# Fitting a minibinder to a bacterial TfoX N-terminal domain

How do you cover a patch of aromatic rings and methionines when it is threaded with polar backbone and bordered by charges? Burying the oily groups is favorable, but any polar group buried with them loses its water and needs a new partner. That is the problem posed by our target, a bacterial TfoX N-terminal domain-containing protein.

Here is the target: MAVSDAFRDYVVEQLAGLGAVTVRRMFGGAGLYHDGLFFGVLDDDEVFFRVDDATRPRYEARGARPFAPMANEAPMRGYYLVPAEVLEDRDALTAWAREAVEAARAARTVRRPGARRKRRR

And here is our 70-residue starting binder: MTPEEREARKKALGEASRKRYGLSPDTKFTDEQYLLLFLDFIASANGPENGKPEEQRDSLEALIEYLRSQ

Folding the sequences together gives this model.
Amino acid sequence: MAVSDAFRDYVVEQLAGLGAVTVRRMFGGAGLYHDGLFFGVLDDDEVFFRVDDATRPRYEARGARPFAPMANEAPMRGYYLVPAEVLEDRDALTAWAREAVEAARAARTVRRPGARRKRRR
Amino acid sequence: MTPEEREARKKALGEASRKRYGLSPDTKFTDEQYLLLFLDFIASANGPENGKPEEQRDSLEALIEYLRSQ
Repeated sequence: MAVSDAFRDYVVEQLAGLGAVTVRRMFGGAGLYHDGLFFGVLDDDEVFFRVDDATRPRYEARGARPFAPMANEAPMRGYYLVPAEVLEDRDALTAWAREAVEAARAARTVRRPGARRKRRR
Repeated sequence: MTPEEREARKKALGEASRKRYGLSPDTKFTDEQYLLLFLDFIASANGPENGKPEEQRDSLEALIEYLRSQ
């Protein structure tokens, strides 16, 4: 199992400032949800948050790597490692988590609301 | 995560995906496709379409269509 109970509980505690956080284990990792909205991943006792083009540079400036649970050459460019110094600082973590939730929410609402457009023929 | 655990993850995810989408038992996935499928399962876990962006849904639909045509 790549996510220990202790690590899960620690991350949830550190996210107390965000509130309404749930965790669900799957395929050796776990999803992080705020009010049911998926915003992050736990894997191998690390935390990865959803990013967008506006927030990604802040992660990269700290040397954070993208989430790559299968192989190094296939990273998920939408999710980046939360640095340990951020995870350990509840105020910073809350701020970064709120941005991750907003990135996830914005991605849901940008696509043609109420109208289905499909390439499918 | 050990190499063995990573392979077990891929095996479990591949089996679940083939079942969910009615794919051939011989269907193979690239690591990028496994990542898309991993997100599909995790984003869906807390209810239908919760937190899954429409771009990701469209990409998944395109992937499944392609795999079925192979």

Every structure and binding change we discuss is computed, and none is measured. Each mutant is made from, and compared with, the best design so far, which I call the template.

## Helix 1 and the target's loops

R6I with R9T in the binder: likely a far poorer binder than the template. Both arginines sit on helix 1 against target M70, and R9 also forms a salt bridge with target D43 and a hydrogen bond to the backbone of target F27. The mutant cannot be placed reliably on the target. Threonine lacks the reach and charge for that bridge, but either mutation could be responsible.

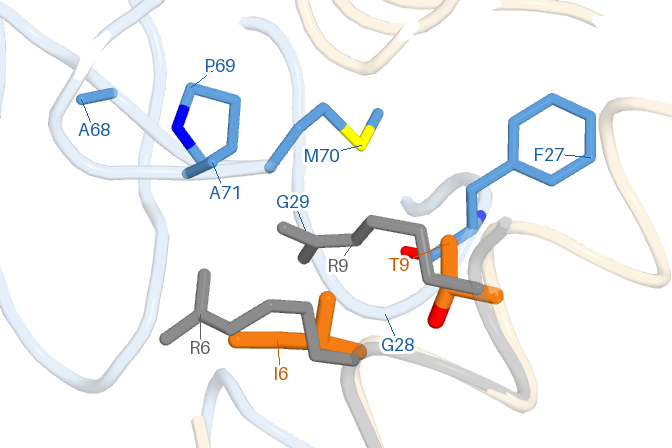
R6I and R9T laid onto the template's pose near target F27, P69 and M70, with old side chains gray, new ones orange and target residues blue. In every panel, a dashed line is a polar contact in that particular model; the description keeps to bonds found in a majority of the models.

## Along helix 2

If we introduce D31N into the binder, binding is predicted to improve. The aspartate, early in helix 2, sits close to another negative charge, target E73. Asparagine rests against target M70 and E73 and hydrogen-bonds to the backbone of A71. Farther along, binder L39 picks up target F67. Removing a repulsion while keeping a polar group of similar size plausibly explains the gain. This mutant becomes the template.

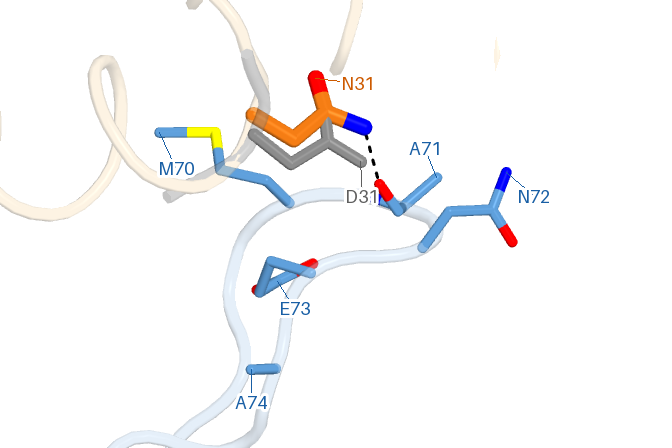
D31N beside the target loop from M70 to A74.

For I42L with N46A, the predicted outcome is better engagement of the target. Leucine keeps the isoleucine's contacts with target M26 and F38 and its backbone hydrogen bond to Y33, and also reaches target A30 and V41. At binder position 46, a hydrogen bond to the backbone of target G36 gives way to alanine lying against target Y33. Both changes seem to suit a largely nonpolar surface, and we carry both forward.

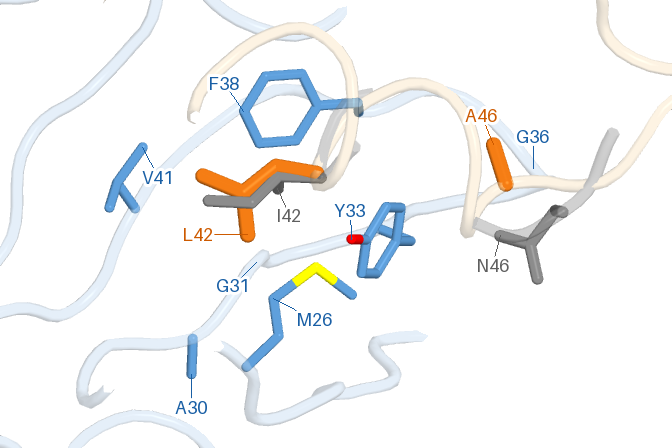
I42L and N46A among target M26, A30, Y33, G36, F38 and V41.

## Around target F27

L13E with E49Q in the binder: expected to bind far less well than the template. Binder L13, on helix 1, lies against target F27, while E49, in a loop, only grazes target R108. No dependable bound arrangement emerges for the mutant. I suspect the cost of pressing a carboxylate against an aromatic ring, although the pair does not isolate that effect.

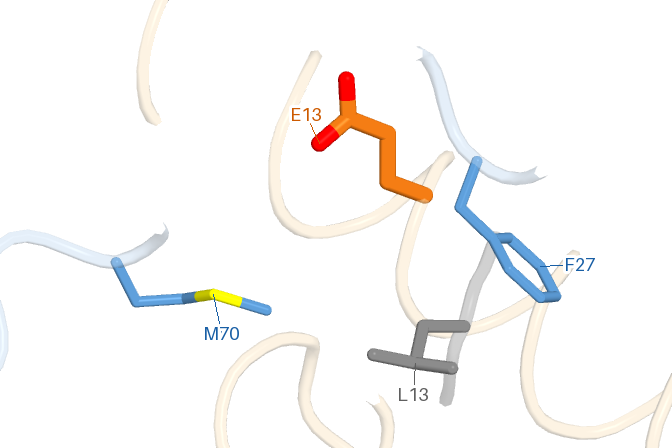
L13E superimposed on the template's pose, with target F27 and M70.

With R9W in the binder, we expect binding to weaken. Tryptophan keeps the hydrogen bond to the backbone of target F27 and touches target M1, F27 and M70. But the salt bridge to target D43 is gone, and binder A12 loses its contact with F27. The added ring surface apparently does not repay those losses, so the arginine stays.

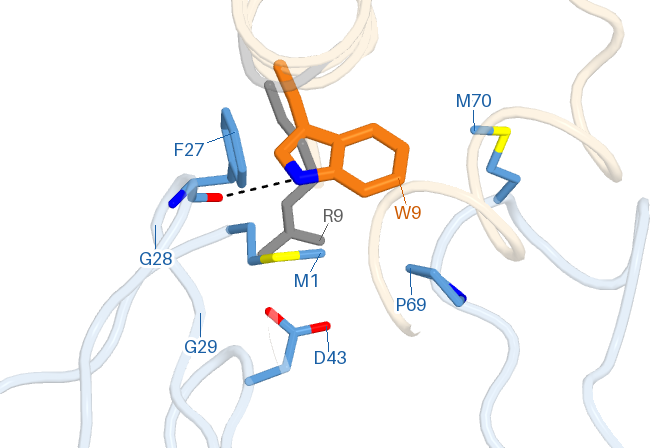
R9W with target M1, F27, D43 and M70.

The computed result of L13F is a large loss of engagement. Leucine rests on target F27, and you might imagine a second ring stacking there, yet the mutant finds no convincing placement. Hydrophobicity alone is evidently insufficient. Perhaps the larger, rigid ring does not fit, though we have no trustworthy new contacts to check.

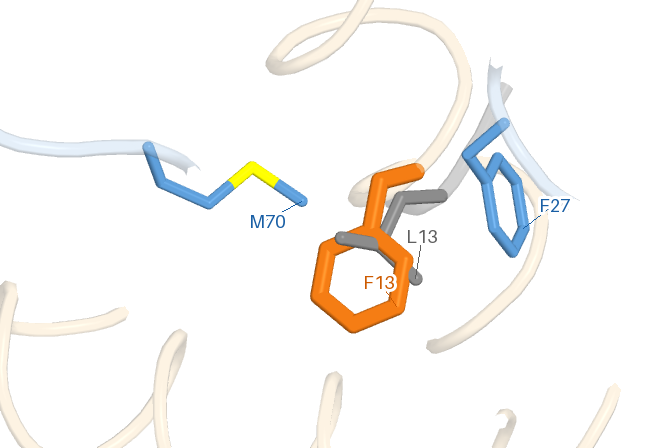
L13F next to target F27 and M70.

## Helix 2, from target M76 to Y33

L35S with L36M in the binder: likely a better binder than the template. L35 touches target F67, P69, N72, P75 and M76, and the small serine keeps only P69 and M76. Binder L36 leans on target M76, which the methionine hardly reaches. Meanwhile, the binder's loop shifts: E49 meets target R108, and the G51 backbone hydrogen-bonds to target R50, which loses its salt bridge with binder E55.

The thinner local packing does not explain the gain. The helix may settle differently, but we cannot credit either mutation alone. Both enter the template.

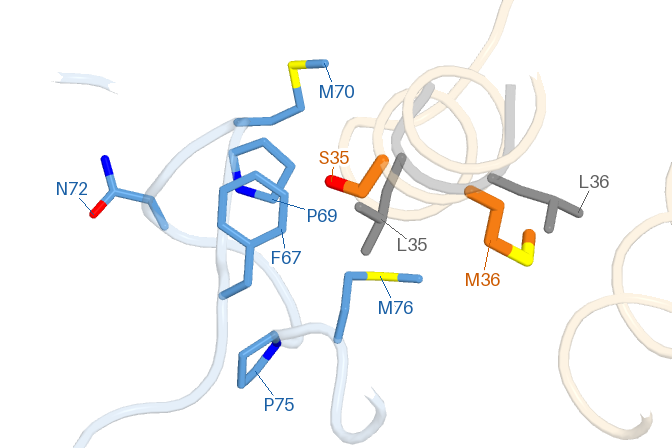
L35S and L36M facing target F67, P69, N72, P75 and M76.

If we make L39I, predicted binding stays about the same. Either isomer touches target F38, F67, M76 and Y79, suggesting that this hydrophobic cluster tolerates a shift in branching. Elsewhere, binder N50 gains contacts with target G36 and L37, while binder R6 and E49 lose theirs with target M70 and R108. With no clear advantage, we keep leucine.

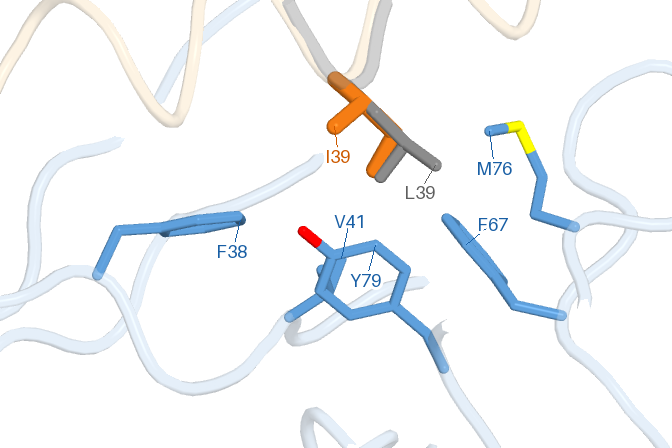
L39I amid target F38, V41, F67, M76 and Y79.

The modelled effect of E32H on engagement is a loss. The glutamate touches target A74. Histidine keeps that contact, hydrogen-bonds to the A74 backbone and reaches target M76 as well. These added contacts do not account for the result, a reminder that touching more of the target need not help. The template retains E32.

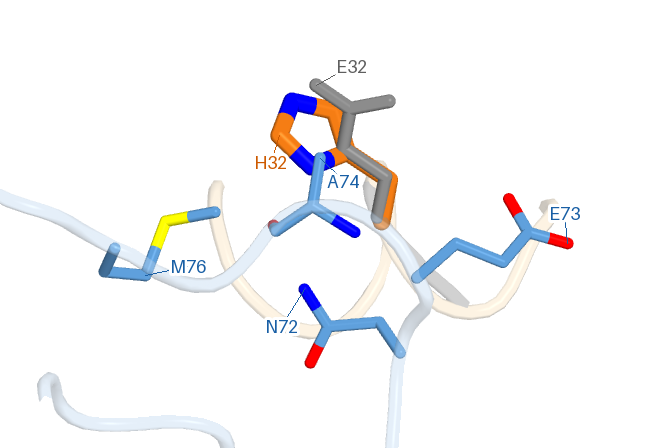
E32H near target N72, E73, A74 and M76.

A46N in the binder: probably a weaker binder than the template. Alanine, late in helix 2, nestles against target Y33, L37 and F38, whereas asparagine merely brushes target R24 and Y33. This mutation reverses half of our earlier I42L and N46A pair, so it shows that alanine matters on its own in the present template. A larger, polar amide seems poorly suited to this close nonpolar fit.

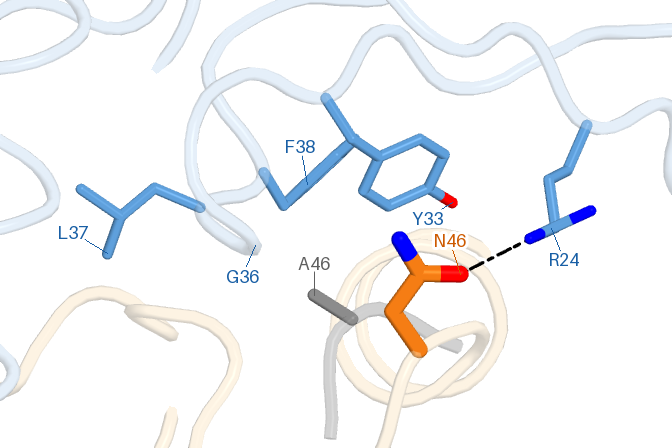
A46N with target R24, Y33, L37 and F38.

## Where the helices meet target M26 and F27

If R9Y goes into the binder, binding is predicted to weaken sharply. In this template, the arginine hydrogen-bonds to the backbones of target F27 and P69, lies along F27 and M70, and pairs with target D43. With tyrosine, the binder's position becomes uncertain. A neutral ring presumably cannot replace a flexible, charged side chain that donates hydrogen bonds in several directions.

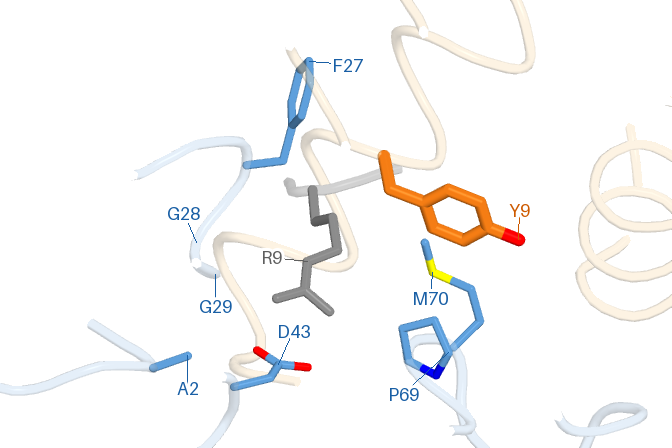
R9Y laid onto the template's pose near target F27, D43, P69 and M70.

For F41V with K52E, the predicted outcome is poorer engagement. Valine on helix 2 still touches target F27, but offers less surface than phenylalanine. In the binder's loop, the lysine's glancing contacts with target R50 and A107 give way to an equally faint one between glutamate and target R108. Reduced cover for F27 is a reasonable guess, though the charge reversal may contribute.

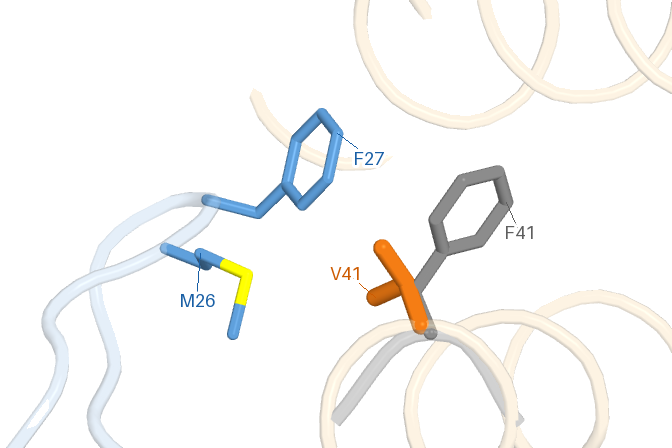
F41V beside target M26 and F27.

M1Q with L13W in the binder: likely much worse at binding than the template. Binder M1 hydrogen-bonds to target D44 through its backbone, and L13 sits against target F27. The mutant yields no reliable complex. Glutamine could in principle supply the same backbone bond, so suspicion falls on the bulky tryptophan. That agrees with L13F, but remains an inference.

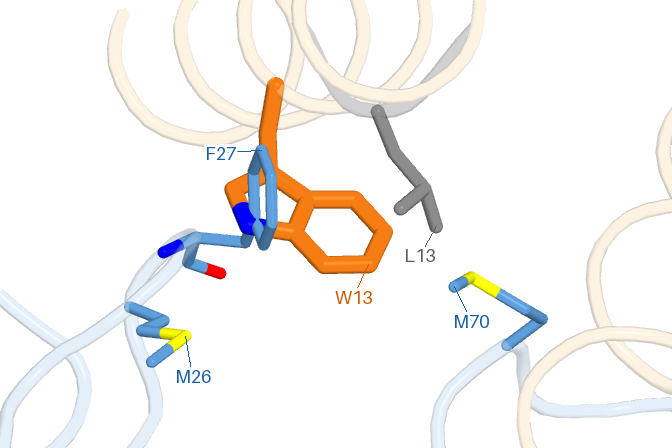
L13W overlaid on the template's pose, with target M26, F27 and M70.

If we introduce L42K and E61Y, we expect binding to fall steeply. Lysine keeps the leucine's contacts with target M26 and F38 and the backbone bond to Y33. It loses target V41, but touches A30 and hydrogen-bonds to the M26 backbone. Binder position 61, on helix 3, has no consistent contact with the target before or after. Burying a charge among nonpolar groups may cost more than the new bond returns, though E61Y could also affect the binder's own fold.

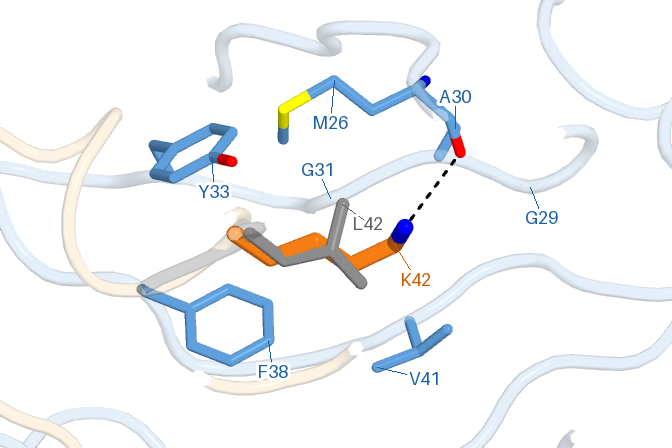
L42K among target M26, A30, Y33, F38 and V41.

## The charged borders and the surface between them

The computed outcome of R9E with G51L is a loss of engagement. Glutamate touches target F27 and G28 and hydrogen-bonds to the G28 backbone, but cannot replace the arginine's salt bridge with target D43. In the binder's loop, leucine loses the glycine's backbone bond to target R50 and finds no lasting partner, while binder E49 leaves target R108. Both borders are disturbed, so we cannot divide the blame.

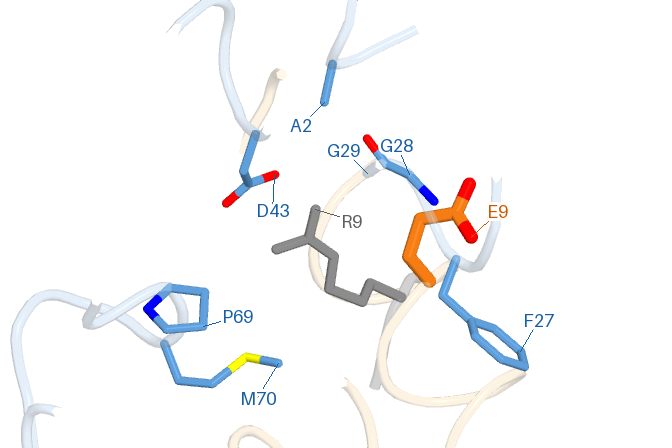
R9E near target F27, G28, D43 and M70.

G51P in the binder: likely a poorer binder than the template. Proline preserves the backbone hydrogen bond to target R50 and adds contact with target A107 and R108, so the contacts offer no explanation. Glycine can adopt backbone angles that proline cannot, and this loop may need that freedom.

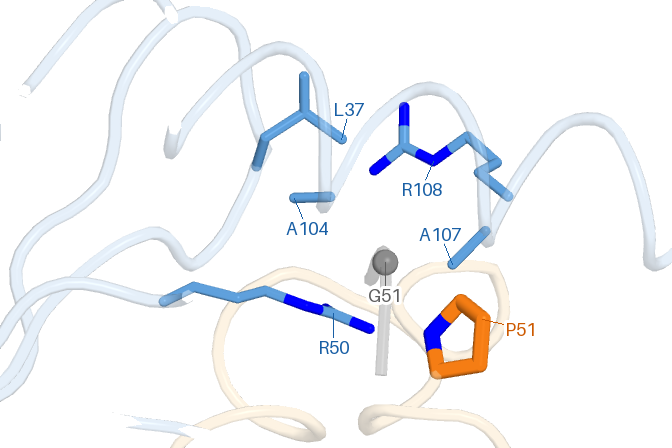
G51P with target L37, R50, A107 and R108.

If F41M is introduced into the binder, modelled binding weakens. Methionine still meets target F27, as phenylalanine does, but binder A45 loses contact with target Y33. Together with the valine mutant, this suggests that a broad, rigid ring seats helix 2 better than these aliphatic side chains do. We keep F41.

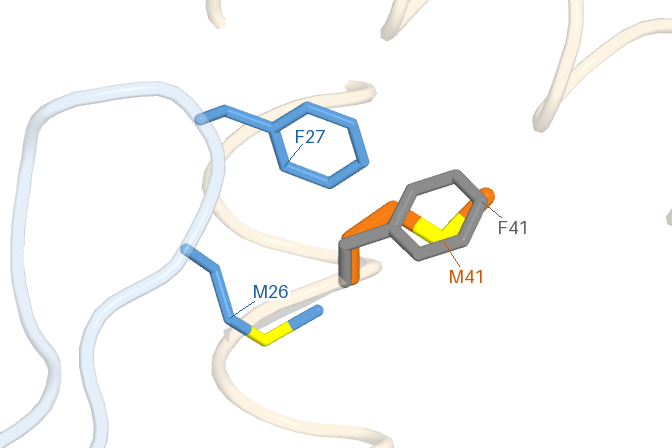
F41M next to target M26 and F27.

## The whole interface

Our best design is the template established by L35S and L36M, which also carries D31N, I42L and N46A. It is predicted to bind far better than the starting design, and its interface is modelled with confidence.

Here is its sequence: MTPEEREARKKALGEASRKRYGLSPDTKFTNEQYSMLFLDFLASAAGPENGKPEEQRDSLEALIEYLRSQ

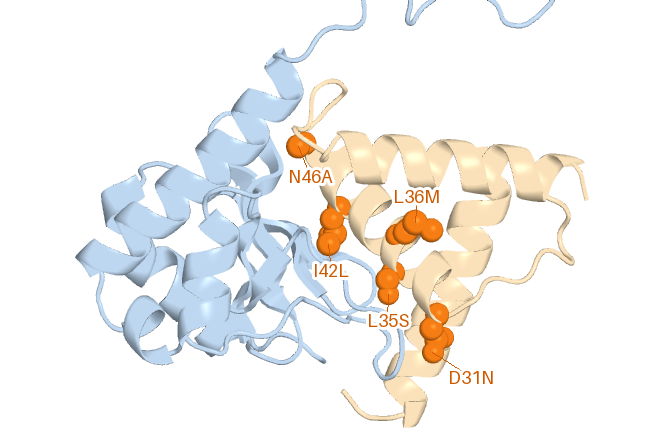
The whole final complex, with the target pale blue, the binder pale orange and the side chains that differ from the start as orange spheres.

So what does this target want? On binder helix 1, the predictions favor arginine at 9, joining target D43 to the neighboring loop backbones, and leucine at 13 against target F27. Phenylalanine at binder position 41 meets that same ring from helix 2. Every mutant that changes one of these residues fares worse, though several carry a second mutation.

Along binder helix 2, they favor neutral asparagine at 31 near target E73, leucine or isoleucine at 39, and little alanine at 46. Leucine at 42, serine at 35 and methionine at 36 belong to the best design, but are supported only as members of pairs. Glutamate is preferred to histidine at 32, and glycine is preferred in the loop at 51.

They argue against aromatic replacements at binder positions 9 and 13, an acid at 31 and proline at 51, and, less directly, against charges at 13 and 42. In short, the predictions favor closely fitted nonpolar side chains over the target's aromatic surface, with a positive charge placed to meet target D43.